The target is large ribosomal subunit protein uL24 from Bacillales.

Target sequence: MGAKRPNKLHIKAGDTVIVMRGKDAPTRNKDGKVVYTRGRVLKVFPKEQRALVEGCNMVKKHTRPSPKNPQGGIIEVEAPIHISNLMLEDPKTKEPTRIGYKFVEGKDGKMKKVRYAKKSGEVIDK

Starting binder sequence: DDDDDKLIIKLTVFLYIYEQLNEKDKEKYAKSFLKKLKKTKYYEKAKSMMADDDSSEVFKKYFKSQ

This is the structural model for those sequences.
Amino acid sequence: MGAKRPNKLHIKAGDTVIVMRGKDAPTRNKDGKVVYTRGRVLKVFPKEQRALVEGCNMVKKHTRPSPKNPQGGIIEVEAPIHISNLMLEDPKTKEPTRIGYKFVEGKDGKMKKVRYAKKSGEVIDK
Amino acid sequence: DDDDDKLIIKLTVFLYIYEQLNEKDKEKYAKSFLKKLKKTKYYEKAKSMMADDDSSEVFKKYFKSQ
Repeated sequence: MGAKRPNKLHIKAGDTVIVMRGKDAPTRNKDGKVVYTRGRVLKVFPKEQRALVEGCNMVKKHTRPSPKNPQGGIIEVEAPIHISNLMLEDPKTKEPTRIGYKFVEGKDGKMKKVRYAKKSGEVIDK
Repeated sequence: DDDDDKLIIKLTVFLYIYEQLNEKDKEKYAKSFLKKLKKTKYYEKAKSMMADDDSSEVFKKYFKSQ
């Protein structure tokens, strides 16, 4: 029996993430400051370990003329990014962060596990 | 994983176009796309990729049923 991929991803739809590798990798501006490309996670694919990040890893695709779209055209869409190339944005410092997990009391009185930014301690889950 | 990326892009393009159509054309486009997809070896993986509960209404309407 082969092991299934973990269902738990540290990144979820709606998160703000920073791209760490590839064409959107961090760069340095003329002042020597690191410039990050960041975006909101649109969708995650847990089995494939991929995510779509708004405005990141954009590709151009030709759409063929058809009865529904007789003009055809070139559109830009987000191509998937492997989860290993993403880091969550620390909500306080706005820098890439590793995360930890801790339990907090929810509105219903039950304990729930939430993600927090390790450097700042800020909770990421809402 | 090159095949996974190509499939994800194909699904992303489908959703982009689908969302821009009026309601009458949305159904026709989605059914046509699904018909073509069913002929490929990627159909079951595409269903799995679209199966997430936080997926758009498109998955619930078109991909959940056989």

All structures and binding outcomes here are computer predictions, not measurements.

Is a variant carrying D1S and Q20N predicted to improve on the starting design? The binder's D1 only grazes target R50, and Q20, in its first helix, has no steady partner.

Yes, it is a predicted improvement, and both replacements enter the baseline, the best design so far. S1 still grazes R50 and N20 has no partner. Elsewhere, binder M49 gains a backbone hydrogen bond to target K43, while binder S48 loses its bond to target K47. These shifts do not clearly explain the gain.

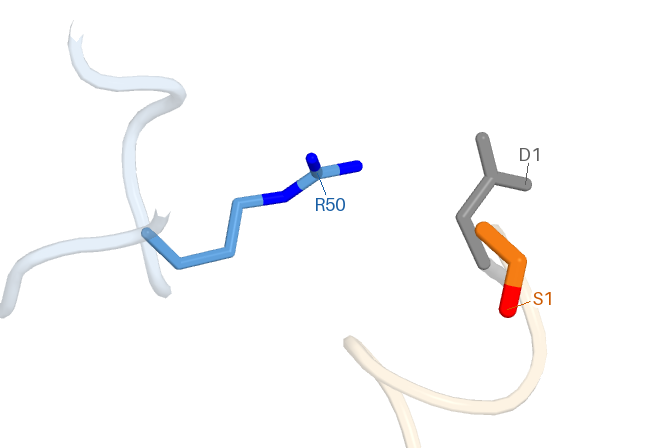
D1S beside target R50, with the old side chain gray, the new one orange and target residues blue. These views use one predicted model apiece and draw its polar contacts as dashes; the description keeps to bonds found in a majority of the models.

What is the expected effect of I8V with Y29F? Binder I8, in the first helix, nestles against target F45, R50, L52 and P80, while Y29, in the second, brushes target K68.

They are expected to diminish binding greatly, and the variant cannot be placed reliably on the target. Valine may underfill the largely hydrophobic patch, or the tyrosine hydroxyl may matter; the pair cannot separate these possibilities.

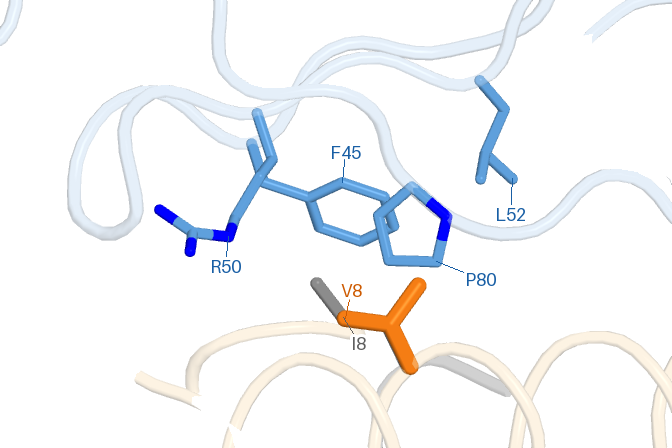
I8V with target F45, R50, L52 and P80.

What is the verdict on S48E? This serine, in the binder's third helix, lies just within reach of target K47.

The prediction is neutral, so the baseline stands. The glutamate forms a salt bridge with K47, and binder K45 gains another with target E48. Exposed charge pairs compete with water, which may be why they add so little.

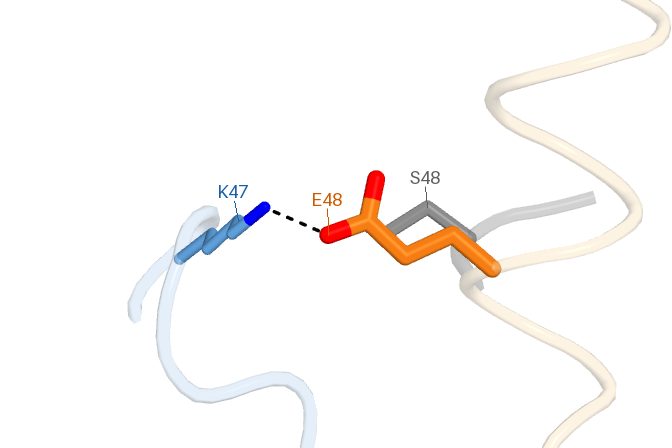
S48E with target K47.

Does Y29K improve on the baseline? The binder's tyrosine has only its slight contact with target K68.

No, it is a large predicted step backward, with no dependable bound arrangement. So light a contact hardly explains this. Lysine might be repelled by K68, or the tyrosine might support the binder's own fold.

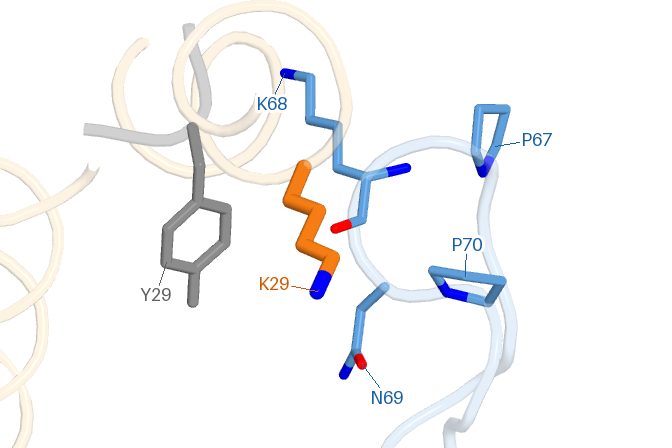
Y29K overlaid on the baseline's pose, near target P67, K68, N69 and P70.

How are L21Y and M49F expected to affect binding? Binder L21 sits in a loop without a steady partner. M49, in the third helix, rests on target F45 and E48, its backbone bonded to target K43.

Binding is expected to fall sharply. F49 keeps those contacts and Y21 reaches target S66, but binder I8 loses touch with target R50. Either added ring could be nudging the first helix out of place.

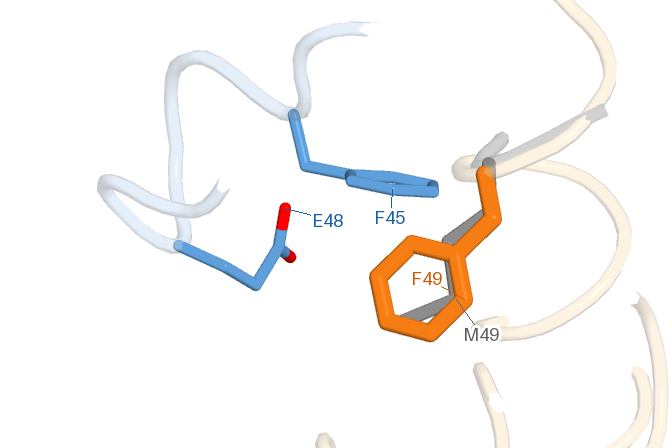
M49F with target F45 and E48.

What is the verdict on I8D? The binder's isoleucine fills the patch formed by target F45, R50, L52 and P80.

It is predicted to be highly detrimental, leaving no credible docked structure. Although R50 offers an opposite charge, burying a carboxylate among nonpolar side chains is costly. This site probably needs hydrophobic bulk, which would also fit the variant containing I8V.

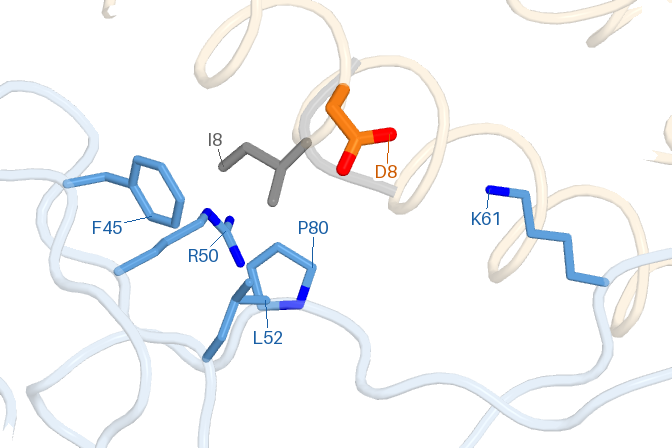
I8D with target F45, R50, L52, K61 and P80.

Are Y16F and Y29Q together an improvement on the baseline? Binder Y16, in the first helix, lies against target I75, and Y29 skims target K68.

No, predicted binding is far poorer and the binder's placement is uncertain. Y16F cannot be judged separately. Every variant lacking Y29 has fared badly, which suggests a role for that tyrosine beyond its faint target contact.

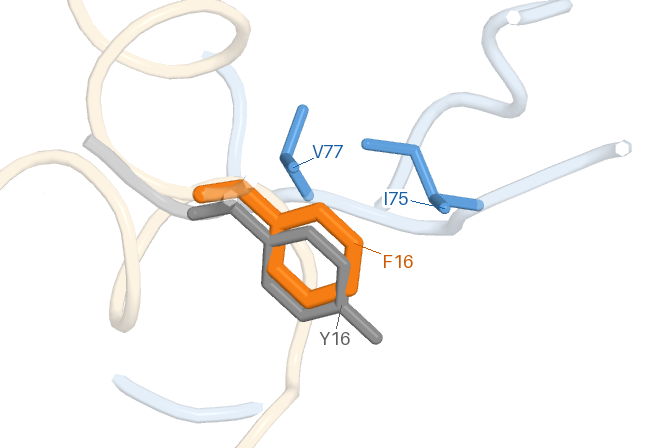
Y16F overlaid on the baseline's pose, with target I75 and V77.

What should be expected from L34F? This leucine, in the binder's second helix, makes no lasting contact with the target.

It is expected to enhance binding, and joins the baseline. F34 does not reach the target either, but binder K45 gains a salt bridge with target E48, and binder M50 settles against target K43. The larger ring may adjust the binder's internal packing and so position the third helix better.

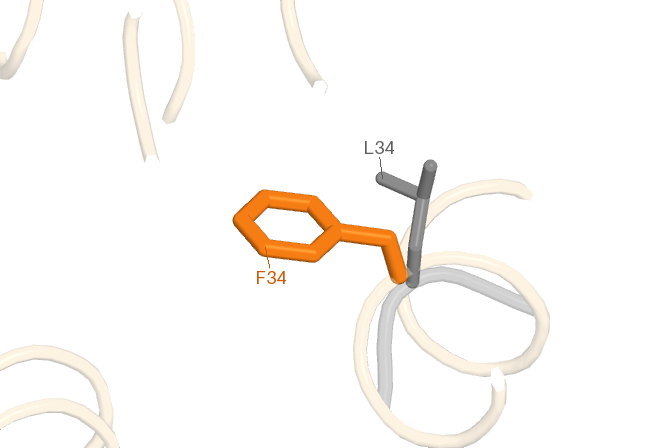
L34F, with no target residue near enough to be drawn.

What is the verdict on D5T with D52P? Binder D5, in the first helix, forms a salt bridge with target R50 and leans on P80. D52, in a loop, lightly touches target K43, V44 and P46.

The pair is predicted to be strongly detrimental. T5 keeps P80 but offers R50 only a hydrogen bond, and P52 has no steady partner. Binder I8 also loses target R50, and binder S55 its bond to target K43. The lost charge pairing, a loop constrained by proline, or both could be responsible.

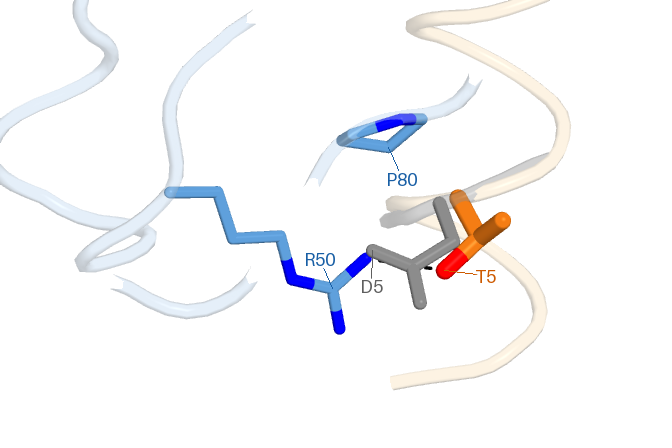
D5T with target R50 and P80.

Does combining I17V and D52N improve on the baseline? Binder I17, in the first helix, contacts target T63, while D52 hovers by target K43, V44 and P46.

No, this is a predicted step backward. V17 still meets T63 and N52 gains a hydrogen bond to K43, so the contacts offer no clear explanation. Less hydrophobic surface, or one less negative charge near a lysine, might outweigh the new bond.

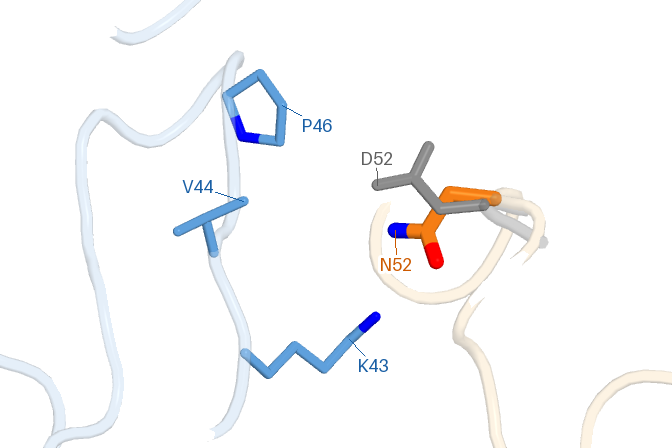
D52N with target K43, V44 and P46.

What effect is D25A expected to have? This aspartate, in the binder's second helix, makes glancing contact with target K68.

It is expected to have essentially no effect, and is not carried forward. Alanine gives up the contact, suggesting that this peripheral pairing contributes little.

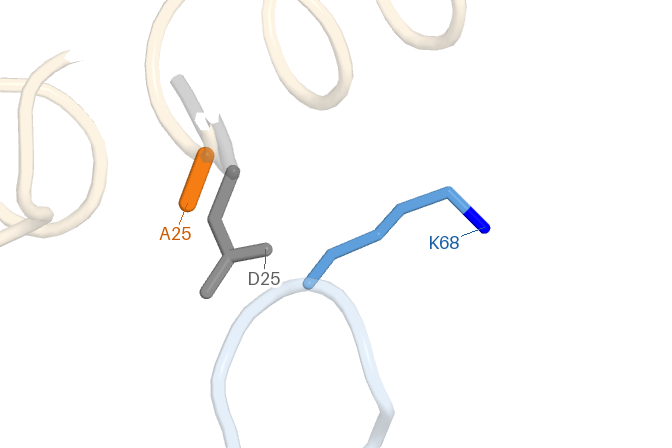
D25A with target K68.

What is the verdict on D54H with S55K? In this binder loop, D54 brushes target A13 and S55 hydrogen-bonds to target K43.

The predicted effect is detrimental. Neither new residue holds a steady contact, and binder M50 slips off target F45. Removing an acid and adding a lysine probably suits the neighborhood of K43 poorly, besides costing the serine's bond.

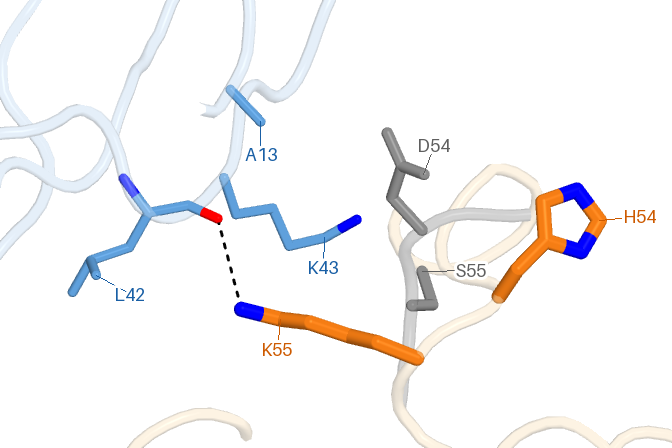
D54H and S55K with target A13, L42 and K43.

Is the V13F and S48N variant better than the baseline? Binder V13, in the first helix, fits against target K61, I75 and V77. In the current baseline, S48 hydrogen-bonds to target K47.

No, it is predicted to bind less well. F13 keeps K61 and I75 but loses V77, N48 has no steady partner, and binder K45 loses its salt bridge with target E48. The ring may be too large for the valine's place, though the lost polar contacts could also account for the decline.

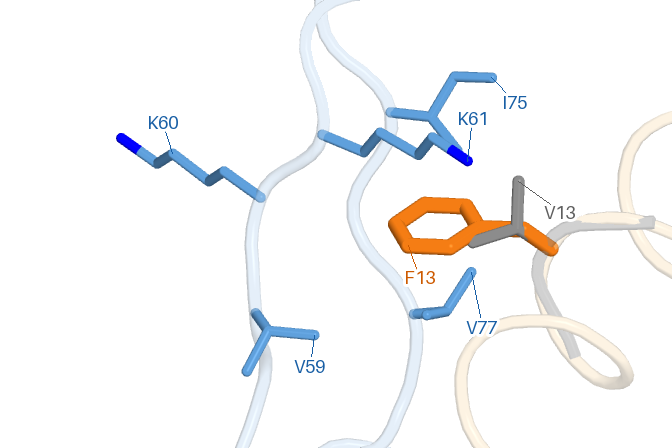
V13F with target V59, K60, K61, I75 and V77.

What is the expected effect of D5W with I9G? Binder D5 pairs with target R50 and touches P80, while I9, a helical turn along, lies against target K61, A79 and P80.

They are expected to weaken binding severely, and no trustworthy pose emerges. Tryptophan cannot form the salt bridge, while glycine removes a hydrophobic side chain and tends to destabilize helices. Either could undermine the first helix's hold.

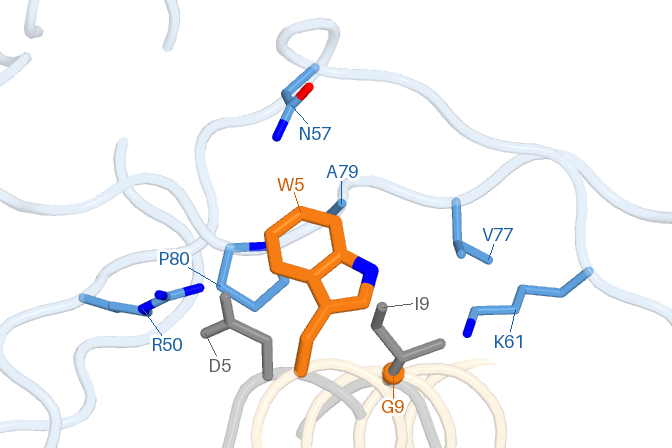
D5W and I9G with target R50, N57, K61, V77, A79 and P80.

What is the verdict on T12H with Y16K? Both lie on one face of the binder's first helix, with T12 against target V77 and Y16 against I75 and V77.

They are predicted to be beneficial, and both enter the baseline. H12 rests on target L52 and E78 and hydrogen-bonds to E78, while K16 keeps V77 and forms a salt bridge with E78. Binder K45 draws back from target E48. Engaging E78 while retaining nonpolar contact probably explains the gain, though neither replacement can be credited alone.

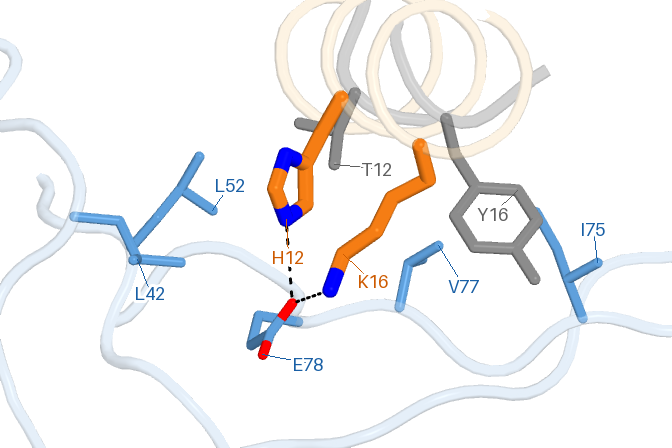
T12H and Y16K with target L42, L52, I75, V77 and E78.

Do I8L and K45N improve on this baseline? Binder I8 occupies the patch of target F45, R50, L52 and P80, and binder K45, in the third helix, now only grazes target E48.

No, the prediction is a step backward. N45 still grazes E48, without the positive charge, and L8 no longer reaches L52. The patch may favor isoleucine's shape as well as its hydrophobicity, although K45N could share the blame.

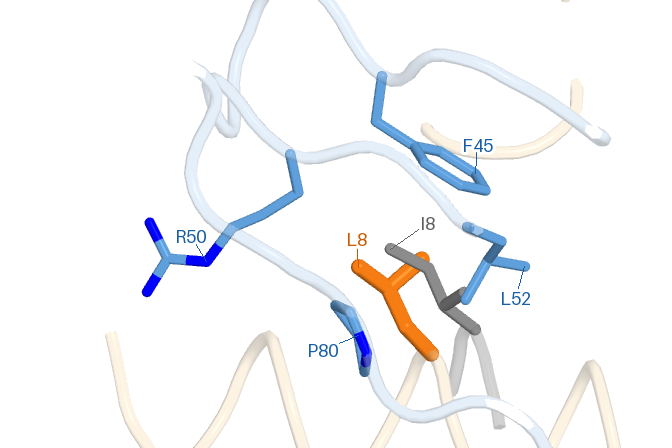
I8L with target F45, R50, L52 and P80.

How are D4E and M49D expected to affect binding? Binder D4, in the first helix, touches target E48 despite their like charges, and M49 covers target F45 and E48.

They are expected to diminish it. E4 preserves the like-charge contact. D49 still touches F45 and makes a backbone hydrogen bond to target K43, but brings another negative charge near E48. Added repulsion and reduced nonpolar cover are plausible causes.

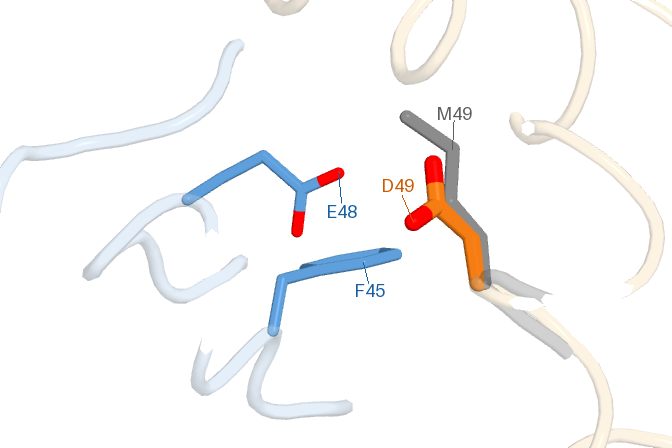
M49D with target F45 and E48.

What is the verdict on M49L with D52W? Binder M49 lies across target F45 and E48, and D52 is at the fringe of target K43, V44 and P46.

The prediction is detrimental. L49 keeps both partners and W52 meets P46, but binder I8 loses target R50 and binder M50 loses target F45. A branched leucine or bulky tryptophan may disturb the fit nearby.

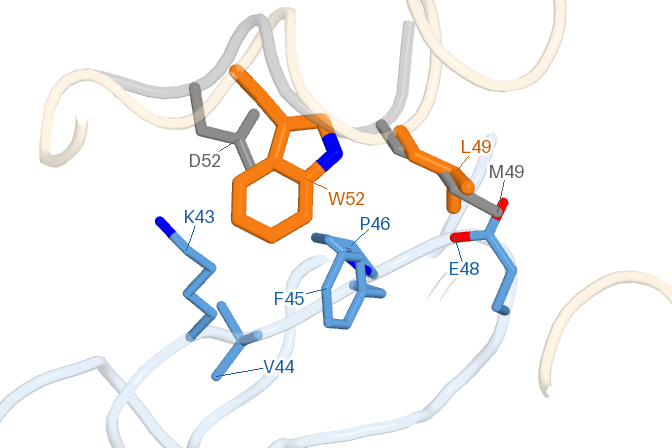
D52W and M49L with target K43, V44, F45, P46 and E48.

The best design overall carries D1S, T12H, Y16K, Q20N and L34F. It is predicted to bind far better than the starting design, with a confidently modelled interface.

Final binder sequence: SDDDDKLIIKLHVFLKIYENLNEKDKEKYAKSFFKKLKKTKYYEKAKSMMADDDSSEVFKKYFKSQ

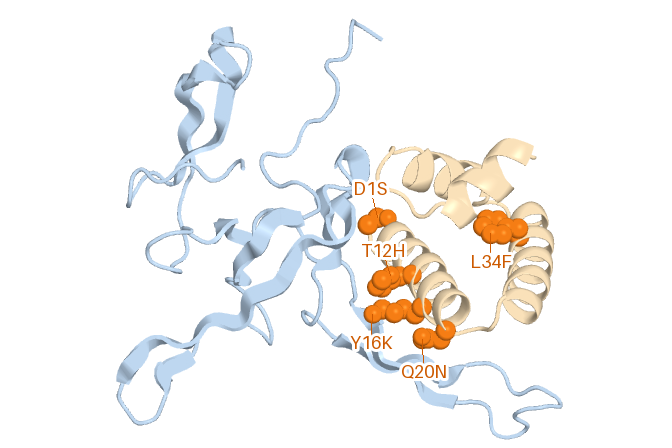
The final complex, with the target pale blue, the binder pale orange and side chains that differ from the start as orange spheres.

The predictions favor a first helix that lays hydrophobic side chains along the target's strands: isoleucine at binder position 8 for target F45, R50, L52 and P80, isoleucine at 9 for K61, A79 and P80, a compact valine at 13 for K61, I75 and V77, and isoleucine at 17 for I75. Polar partners flank them, with binder D5 facing target R50, and binder H12 and K16 facing target E78.

A second contact area favors flexible methionines at binder positions 49 and 50 over target F45, with binder S55 bonding to target K43 and aspartates retained at binder 52 and 54. In the binder's second helix, the predictions favor F34 and Y29, probably for structural reasons.

They disfavor a charged residue at binder position 8 and, less certainly because the replacements came in pairs, smaller side chains at 8 or 9, large rings at 13, 49 or 52, more negative charge near target E48, and positive charge near target K43. An extra salt bridge at the rim, such as one to target K47, is not enough by itself to improve predicted binding.